# A minibinder on a putative Actinomycetes methyltransferase

The binder covers a mixed surface on a putative methyltransferase from Actinomycetes. A helical patch of alanine, proline and isoleucine lies beside a set of strands, and arginines from both helices and strands add positive charge. The 64-residue minibinder meets this surface mainly through its helices 1 and 4.

Target sequence: MSYWTTNVARHPGILRAVPRGCSTALDVGCGDGLLVRKLALVVPEVSGIDKSAEMVTQARSRSGDTFVEGDFLSADLGTYDFICSAAAIHHLDFEAALTRMRDMLRPGGALVVVGLARDASATDWAATIAAAPIVRTVKTVRRAHGPAGMPTVQPRMSYREVRTAARRLLPGVRYRRHVLRRYSLTWQKPS

Starting binder: SNFMLYYLSYVIYELRESGLYTDEEIEEIIRKEARKLGVSEEDIEFVLKHKGDVEDVIEALEAR

Here is the predicted structure of the unmutated complex.
């Protein structure tokens, strides 16, 4: 429940990053298509890709947007004005995935990634622990109503590794640390 | 304590993301909470300067 609520909590930030005049968007790791449906309110053509046949079947049953079943790193996909990924990139080779997302963006397009990172340093653990009262408060106030905890693959990369790789691959990227071991990357491709 | 600075940074961010408060209201809430927790005026100004970006706070403290 708290896990699901935290993932949905980052959707407003993703939606705010959609460029003006955006015609095409891709959600990498779209699950059952919730973020795709939200994007479709403001973007004419939205696609989602997910590796899970079950999730893609559910997504297709819930909207007429385009859903691809497959591995993002090898799937035959187009180019987009906006690409996002929420809680999915830790299932992929980070540098390969980020490189492909970057290369699939049209000039002037935008990328937003919300991912999971591993606590590695004492500072990382201190920041994670400092967030605990906020996580408890958010769960209580919001009366979080979502699917009970889904199994997840543990993230392989630390916050420092994510930040360092992202700043190298996406010059000028905005990197931010969030509660519940999340980070976000926001980037606009040069025109 | 760096712990309190991280905590306050997260509170600032979540209040802003809620959409329920102006920046001035957030600042008032944070000053009140930080003083109650015994945080120095210098550290309160430091945290407010970074506007809820805990990574900026971490990097700035590491540079000291």
């Amino acid at each position: 429940m708290s896990y699901w609520t935290t993932n949905v909590a980052r959707h407003p930030g993703i939606l705010r990053a959609v460029p003006r005049g955006c015609s095409t968007a891709l959600d990498v790791g779209c699950g059952d298509g919730l973020l795709v449906r939200k994007l479709a309110l403001v973007v004419p053509e939205v696609s989602g890709i997910d590796k899970s046949a079950e999730m893609v079947t559910q997504a297709r049953s819930r909207s007429g947007d385009t859903f691809v079943e497959g591995d993002f790193l090898s799937a035959d996909l187009g180019t987009y004005d906006f690409i996002c990924s929420a809680a999915a990139i830790h299932h992929l080779d980070f540098e390969a995935a980020l490189t492909r997302m970057r290369d699939m963006l049209r000039p002037g397009g935008a990328l937003v990634v919300v991912g999971l990172a591993r606590d590695a340093s004492a500072t990382d653990w201190a920041a994670t622990i400092a967030a605990a009262p906020i996580v408890r408060t958010v769960k209580t106030v919001r009366r979080a109503h979502g699917p009970a905890g889904m199994p997840t693959v543990q993230p392989r990369m630390s916050y420092r590794e994510v930040r360092t790789a992202a700043r190298r691959l996406l010059p000028g990227v905005r990197y931010r640390r969030h509660v519940l071991r999340r980070y976000s990357l926001t980037w606009q491709k040069p025109s | 304590s760096n712990f309190m600075l991280y905590y306050l940074s997260y509170v600032i961010y979540e209040l802003r993301e809620s959409g329920l408060y102006t920046d001035e209201e957030i600042e008032e809430i944070i000053r009140k909470e930080a003083r109650k927790l015994g945080v120095s005026e210098e550290d309160i100004e430091f945290v407010l300067k970074h506007k809820g970006d805990v990574e900026d706070v971490i990097e700035a403290l590491e540079a000291r």

All structures and effects here come from comparing computed models of the interface, and none is measured. Each round mutates the incumbent, the best design so far, and mutations always belong to the binder.

## Round 1: E17→D/E55→V/I58→V

E17, in helix 1, forms a salt bridge with target R16. In helix 4, E55 pairs with target R163 and R177, and I58 rests against T123 and R177. Predicted binding falls far below the incumbent's, and no reliable pose emerges. Losing the charge at 55 may contribute, but the mutations cannot be separated.

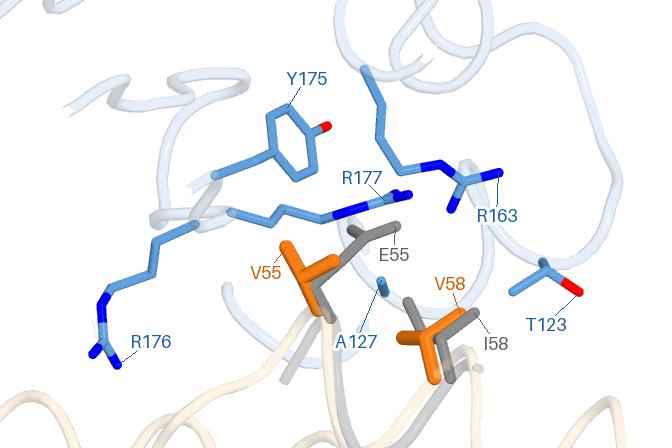
E55→V/I58→V overlaid on the earlier pose near target T123, R163 and R177, with old side chains gray, new ones orange and target residues blue. Only one of the repeated predictions is pictured each time, with dashes for its possible hydrogen bonds; a bond that most other predictions lack is treated as absent in the text.

## Round 2: E59→N/E62→Q

In helix 4, E59 pairs with target R163 and R167, while E62 grazes T123. The double mutation is likely a large setback. The binder cannot be placed with confidence, perhaps because neutral amides complement the arginines poorly.

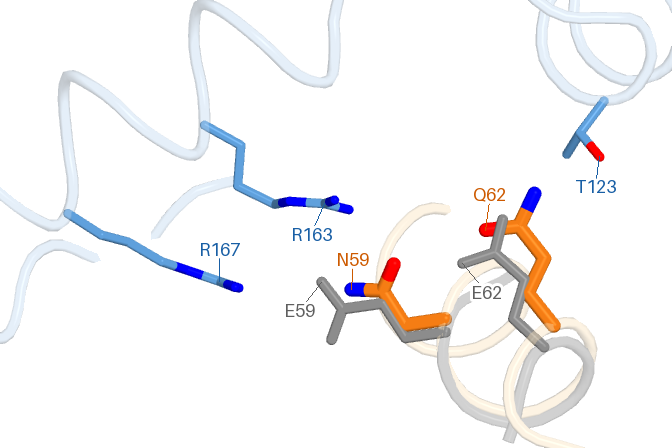
E59→N/E62→Q overlaid on the earlier pose near target T123, R163 and R167.

## Round 3: E59→D

This mutation shortens the acid that pairs with target R163 and R167. The variant is predicted to bind better and becomes the incumbent. D59 keeps only the bridge to R163, so the contacts do not explain the gain.

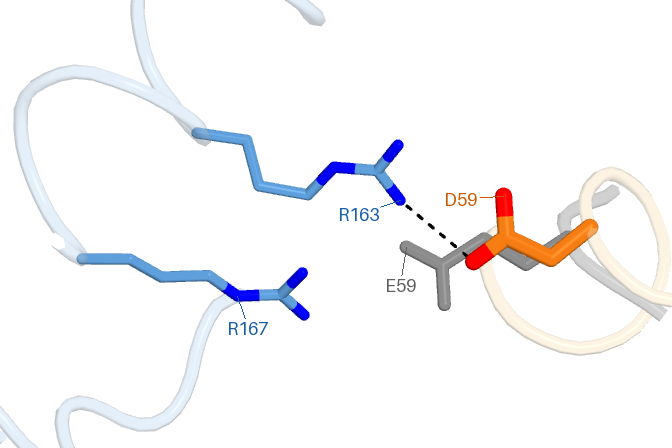
E59→D beside target R163 and R167.

## Round 4: F3→M/Y10→V/D59→W

In helix 1, F3 touches target A126 and I129, and Y10 lies against A131, I134, H178 and V179. Binder D59 pairs with target R163. In the model, these mutations make the design bind far worse. No dependable pose remains, and the loss of the rings, the acid or both could be responsible.

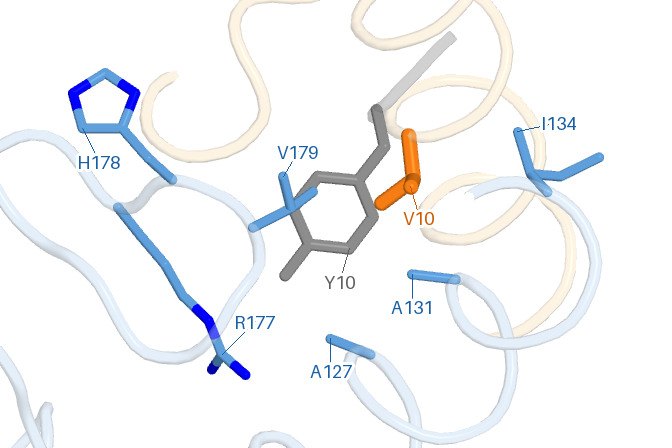
Y10→V among target A131, I134, H178 and V179.

## Round 5: E55→D/I58→K

E55 bridges target R163 and R177, and I58 contacts T123. Relative to the incumbent, the pair sharply lowers predicted affinity. The pose is unresolved, though a lysine plausibly fits badly so near the target's arginines.

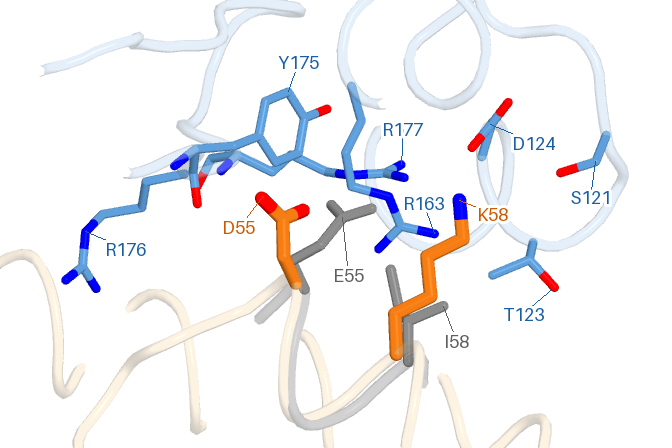
E55→D/I58→K overlaid on the earlier pose near target T123, R163 and R177.

## Round 6: Y10→T/V11→I

Both old residues touch target I134, and Y10 also reaches A131, H178 and V179. Computed binding is far down, with no trustworthy placement. Threonine probably cannot span the surface that tyrosine covers, although its effect is not isolated.

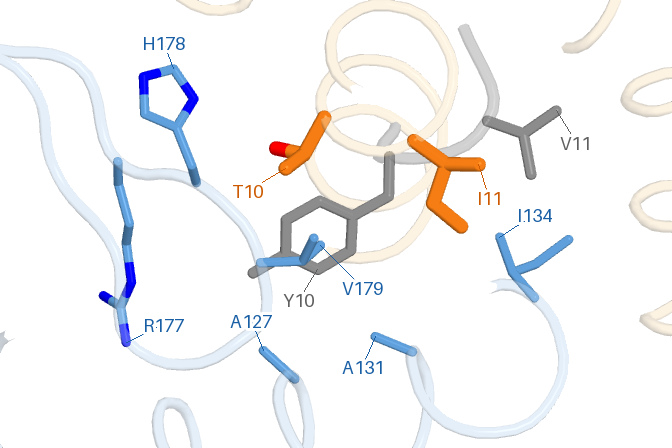
Y10→T/V11→I near target A131, I134, H178 and V179.

## Round 7: E55→D

E55, which bridges target R163 and R177 and leans on Y175, is now shortened alone. This is a predicted setback. D55 holds Y175 and R177 but loses the bridge to R163, suggesting that shorter reach has a cost in this background.

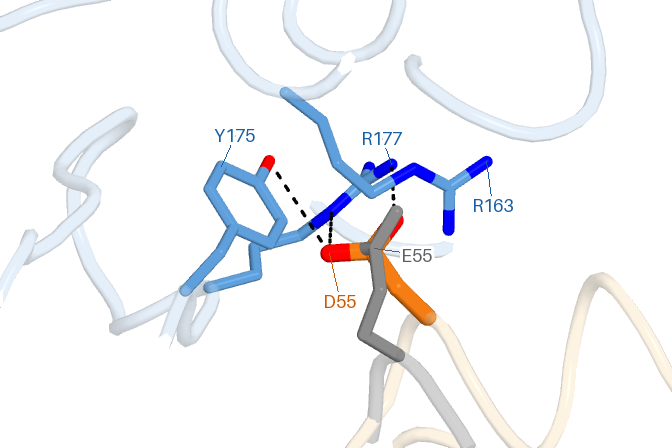
E55→D beside target R163, Y175 and R177.

## Round 8: I30→V/E55→D

The same shortening beside target R163 and R177 joins a mutation at I30, a helix 2 residue with no steady target contact. The variant is expected to bind far worse, and its pose is uncertain. The drop exceeds that of E55→D alone, so valine may disturb the binder's own packing.

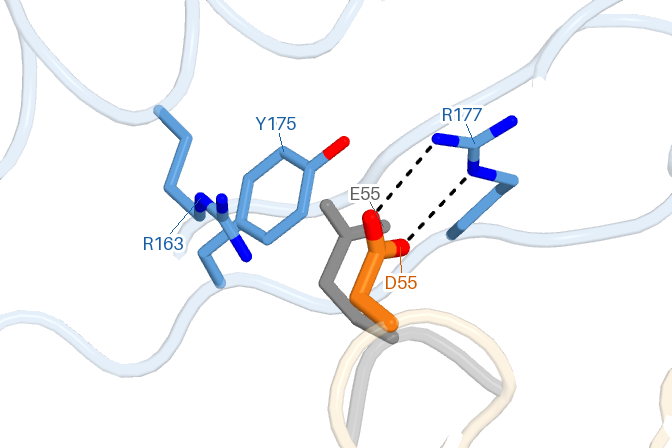
E55→D with target R163, Y175 and R177.

## Round 9: D59→W

Tryptophan replaces the acid paired with target R163. The mutation makes modelled binding far weaker and leaves no credible pose. A bulky neutral ring presumably suits this charged site poorly, which could by itself account for round 4.

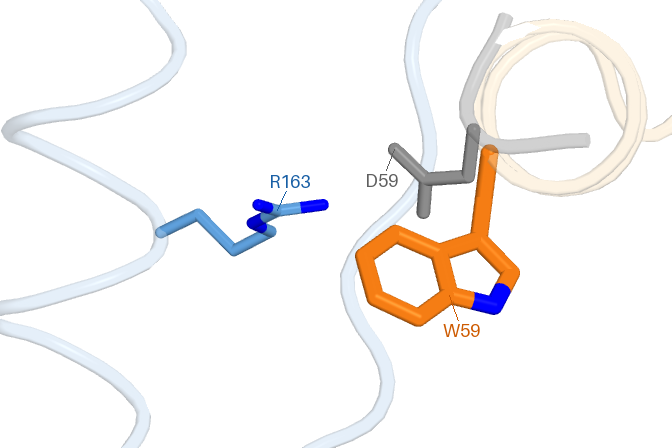
D59→W beside target R163.

## Round 10: Y13→N/E55→D

Y13, in helix 1, lies on target strand residues R176 and H178, while E55 bridges R163 and R177. Together the mutations greatly raise predicted affinity, and both are carried forward.

N13 hydrogen-bonds to target H178 and the backbone of R177. D55 hydrogen-bonds to target Y175 and keeps the R177 bridge. Nearby, binder Y10 gains contact with R177, and E17 trades its salt bridge with target R16 for a backbone hydrogen bond and contact with H178. Since E55→D alone is unfavorable, Y13→N appears decisive, probably because a short amide can engage the strand's polar groups. It may also help the shorter acid fit.

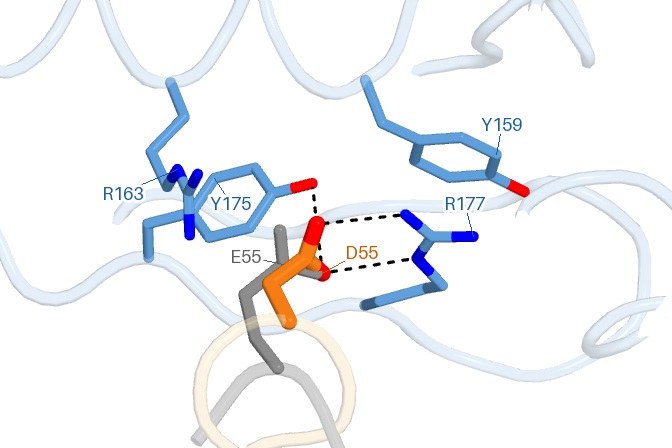
E55→D among target Y159, R163, Y175 and R177.

## Round 11: Y7→M/Y10→N

Y7, in helix 1, covers target P133 and I134, and Y10 stretches from the same helical patch to R177, H178 and V179. Predicted binding drops steeply, with no settled pose. The smaller side chains probably cannot replace the broad packing of the rings.

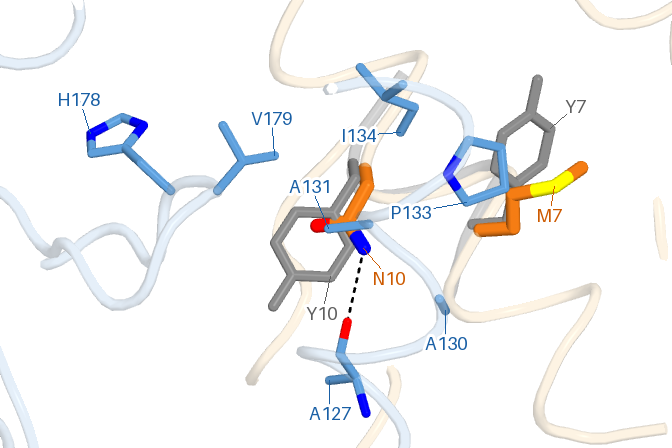
Y7→M/Y10→N near target A131, P133, I134 and H178.

## Round 12: V11→L/R16→E/E17→W

In helix 1, V11 touches target I134, and the binder's R16 only brushes the target's R16. E17 has a backbone hydrogen bond to that arginine and touches target H178. The combination is likely a large improvement and becomes the incumbent.

L11 stays on I134. E16 gains a salt bridge to target R174 and a backbone hydrogen bond to target R16. W17 nestles against target R10, G13, V114, H178 and S184, and its backbone hydrogen-bonds to that of G13. Binder N13 gains contact with R176, while E62 loses a bridge to R160. Both the charge reversal and the indole's packing plausibly help, but this round cannot divide the credit.

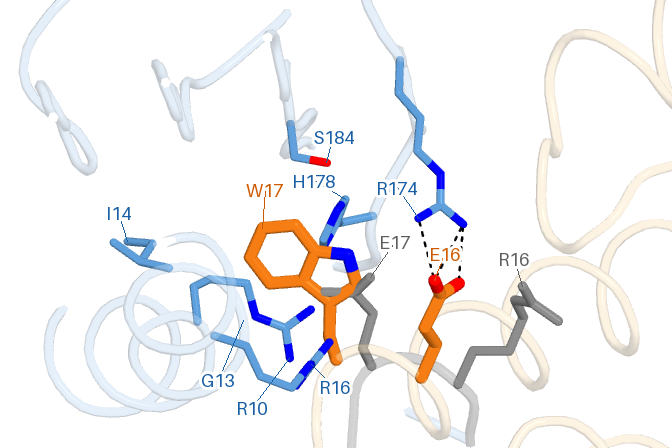
R16→E/E17→W among target R10, G13, R16, R174 and H178.

## Round 13: E14→L

E14, in helix 1, pairs with target R10 and lies against I134 and V179. The leucine variant is predicted to bind worse. L14 merely skims I134, suggesting that glutamate supplies both the needed charge and a better fit.

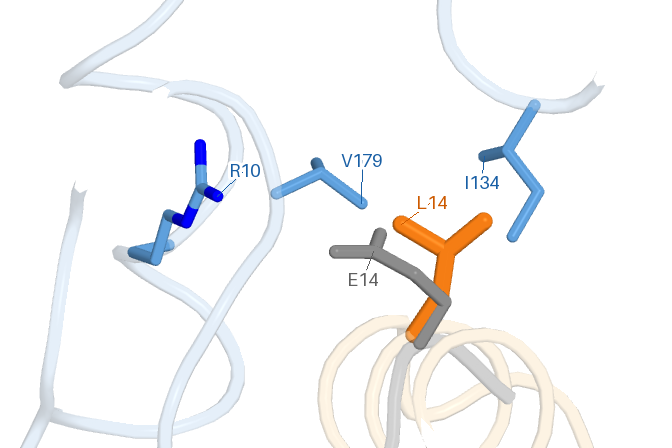
E14→L beside target R10, I134 and V179.

## Round 14: W17→N

A small amide replaces the ring lodged among target R10, G13, V114, H178 and S184. This weakens modelled binding. N17 makes a hydrogen bond to H178 and a backbone one to target R16, but the broad packing disappears, as does binder E16's backbone hydrogen bond. Polar contacts, including those regained by binder N13 and E62, apparently do not compensate.

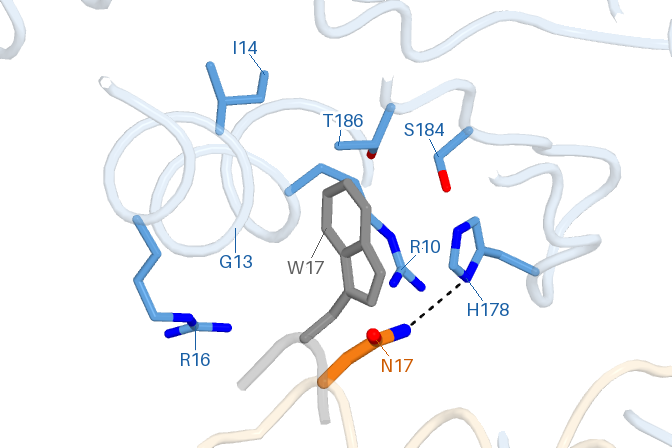
W17→N near target R10, G13, R16, H178 and S184.

## Round 15: Y7→N/D56→T/D59→M

Y7 covers target P133 and I134. In helix 4, D56 hardly reaches target R163, while D59 bridges R160 and R163. Against the incumbent, the set greatly lowers predicted affinity.

N7 keeps its neighbors and hydrogen-bonds to the backbone of target A130, but T56 and M59 only graze R163. Binder Y6 also loses contact with A126 and A127. The lost salt bridges and looser packing are plausible causes, though no mutation is isolated.

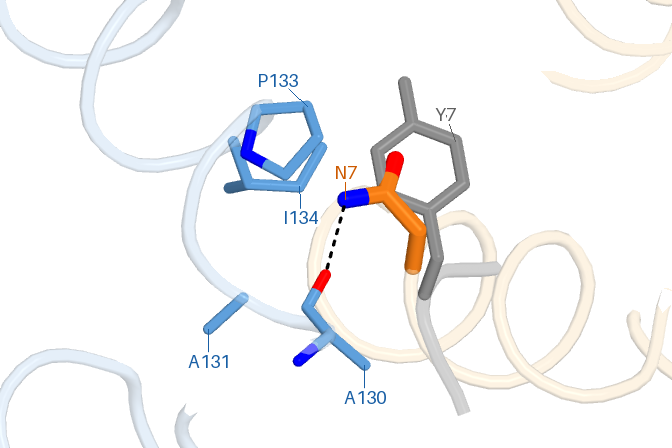
Y7→N beside target A130, A131, P133 and I134.

## Round 16: D55→A

D55 hydrogen-bonds to target Y175 and pairs with R177. With alanine there, computed binding is down. A55 still touches target R163 and Y175, so the missing carboxylate interactions probably explain the decline.

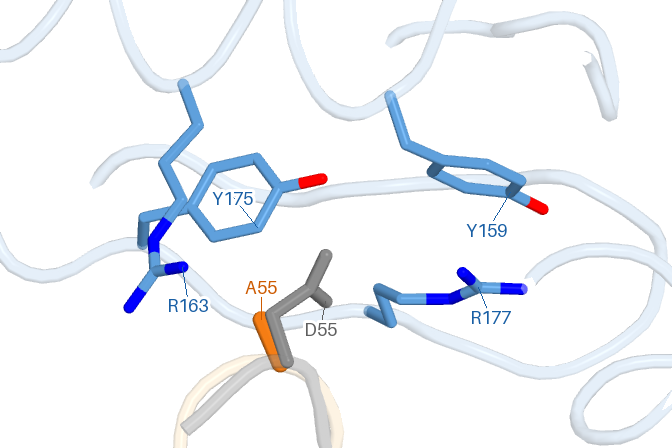
D55→A among target Y159, R163, Y175 and R177.

## Round 17: W17→L

Leucine replaces the indole that spans from target R10 and G13 to V114, H178 and S184. The mutation is likely a large setback. Of those partners L17 retains only H178, and it gains a backbone hydrogen bond to target R16 while binder E16 loses its own. Taken with round 14, this suggests that the site favors a large, flat ring and that hydrophobicity alone is insufficient.

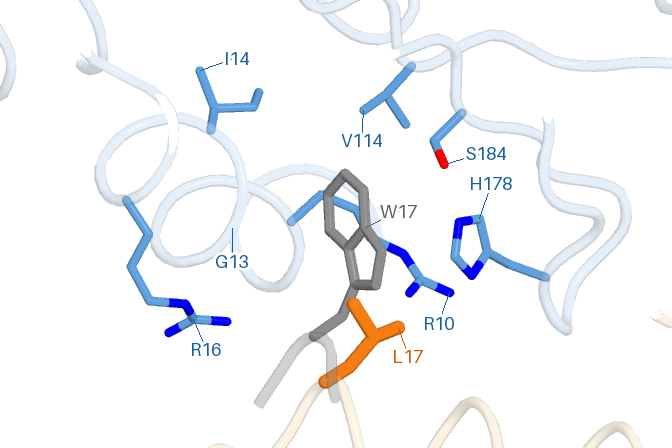
W17→L near target R10, G13, V114, H178 and S184.

## The resulting design

The best design is the round 12 variant, which carries V11→L/Y13→N/R16→E/E17→W/E55→D/E59→D. It is predicted to bind far better than the start, and its interface is modelled with confidence.

Final binder: SNFMLYYLSYLINELEWSGLYTDEEIEEIIRKEARKLGVSEEDIEFVLKHKGDVDDVIDALEAR

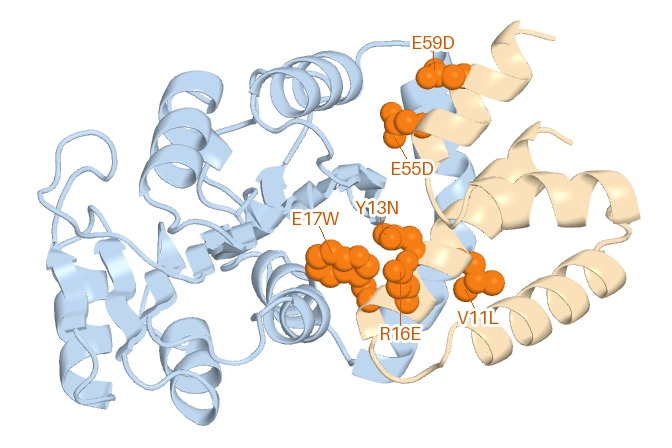
The final complex, with the target pale blue, the binder pale orange and side chains that differ from the start as orange spheres.

## What this target asks of a binder

On binder helix 1, the predictions favor tryptophan at 17, between the target's helix and strands, and asparagine at 13, where a small polar group can hydrogen-bond to target H178. They favor an acid at 14 facing target R10. Glutamate at 16, facing target R174, and leucine at 11, on I134, are supported only in combination. Aromatics at 3, 6, 7 and 10 cover the nonpolar patch and seem worth keeping, although none is tested alone.

On helix 4, the predictions favor acids facing the target's arginines: aspartate at 59, and aspartate at 55 when N13 is present, but glutamate with Y13. Isoleucine at 58 supplies a nonpolar contact with target T123.

The models argue against neutralizing positions 14, 55 or 59, placing lysine at 58, or shrinking the ring at 17, and probably the ring at 10.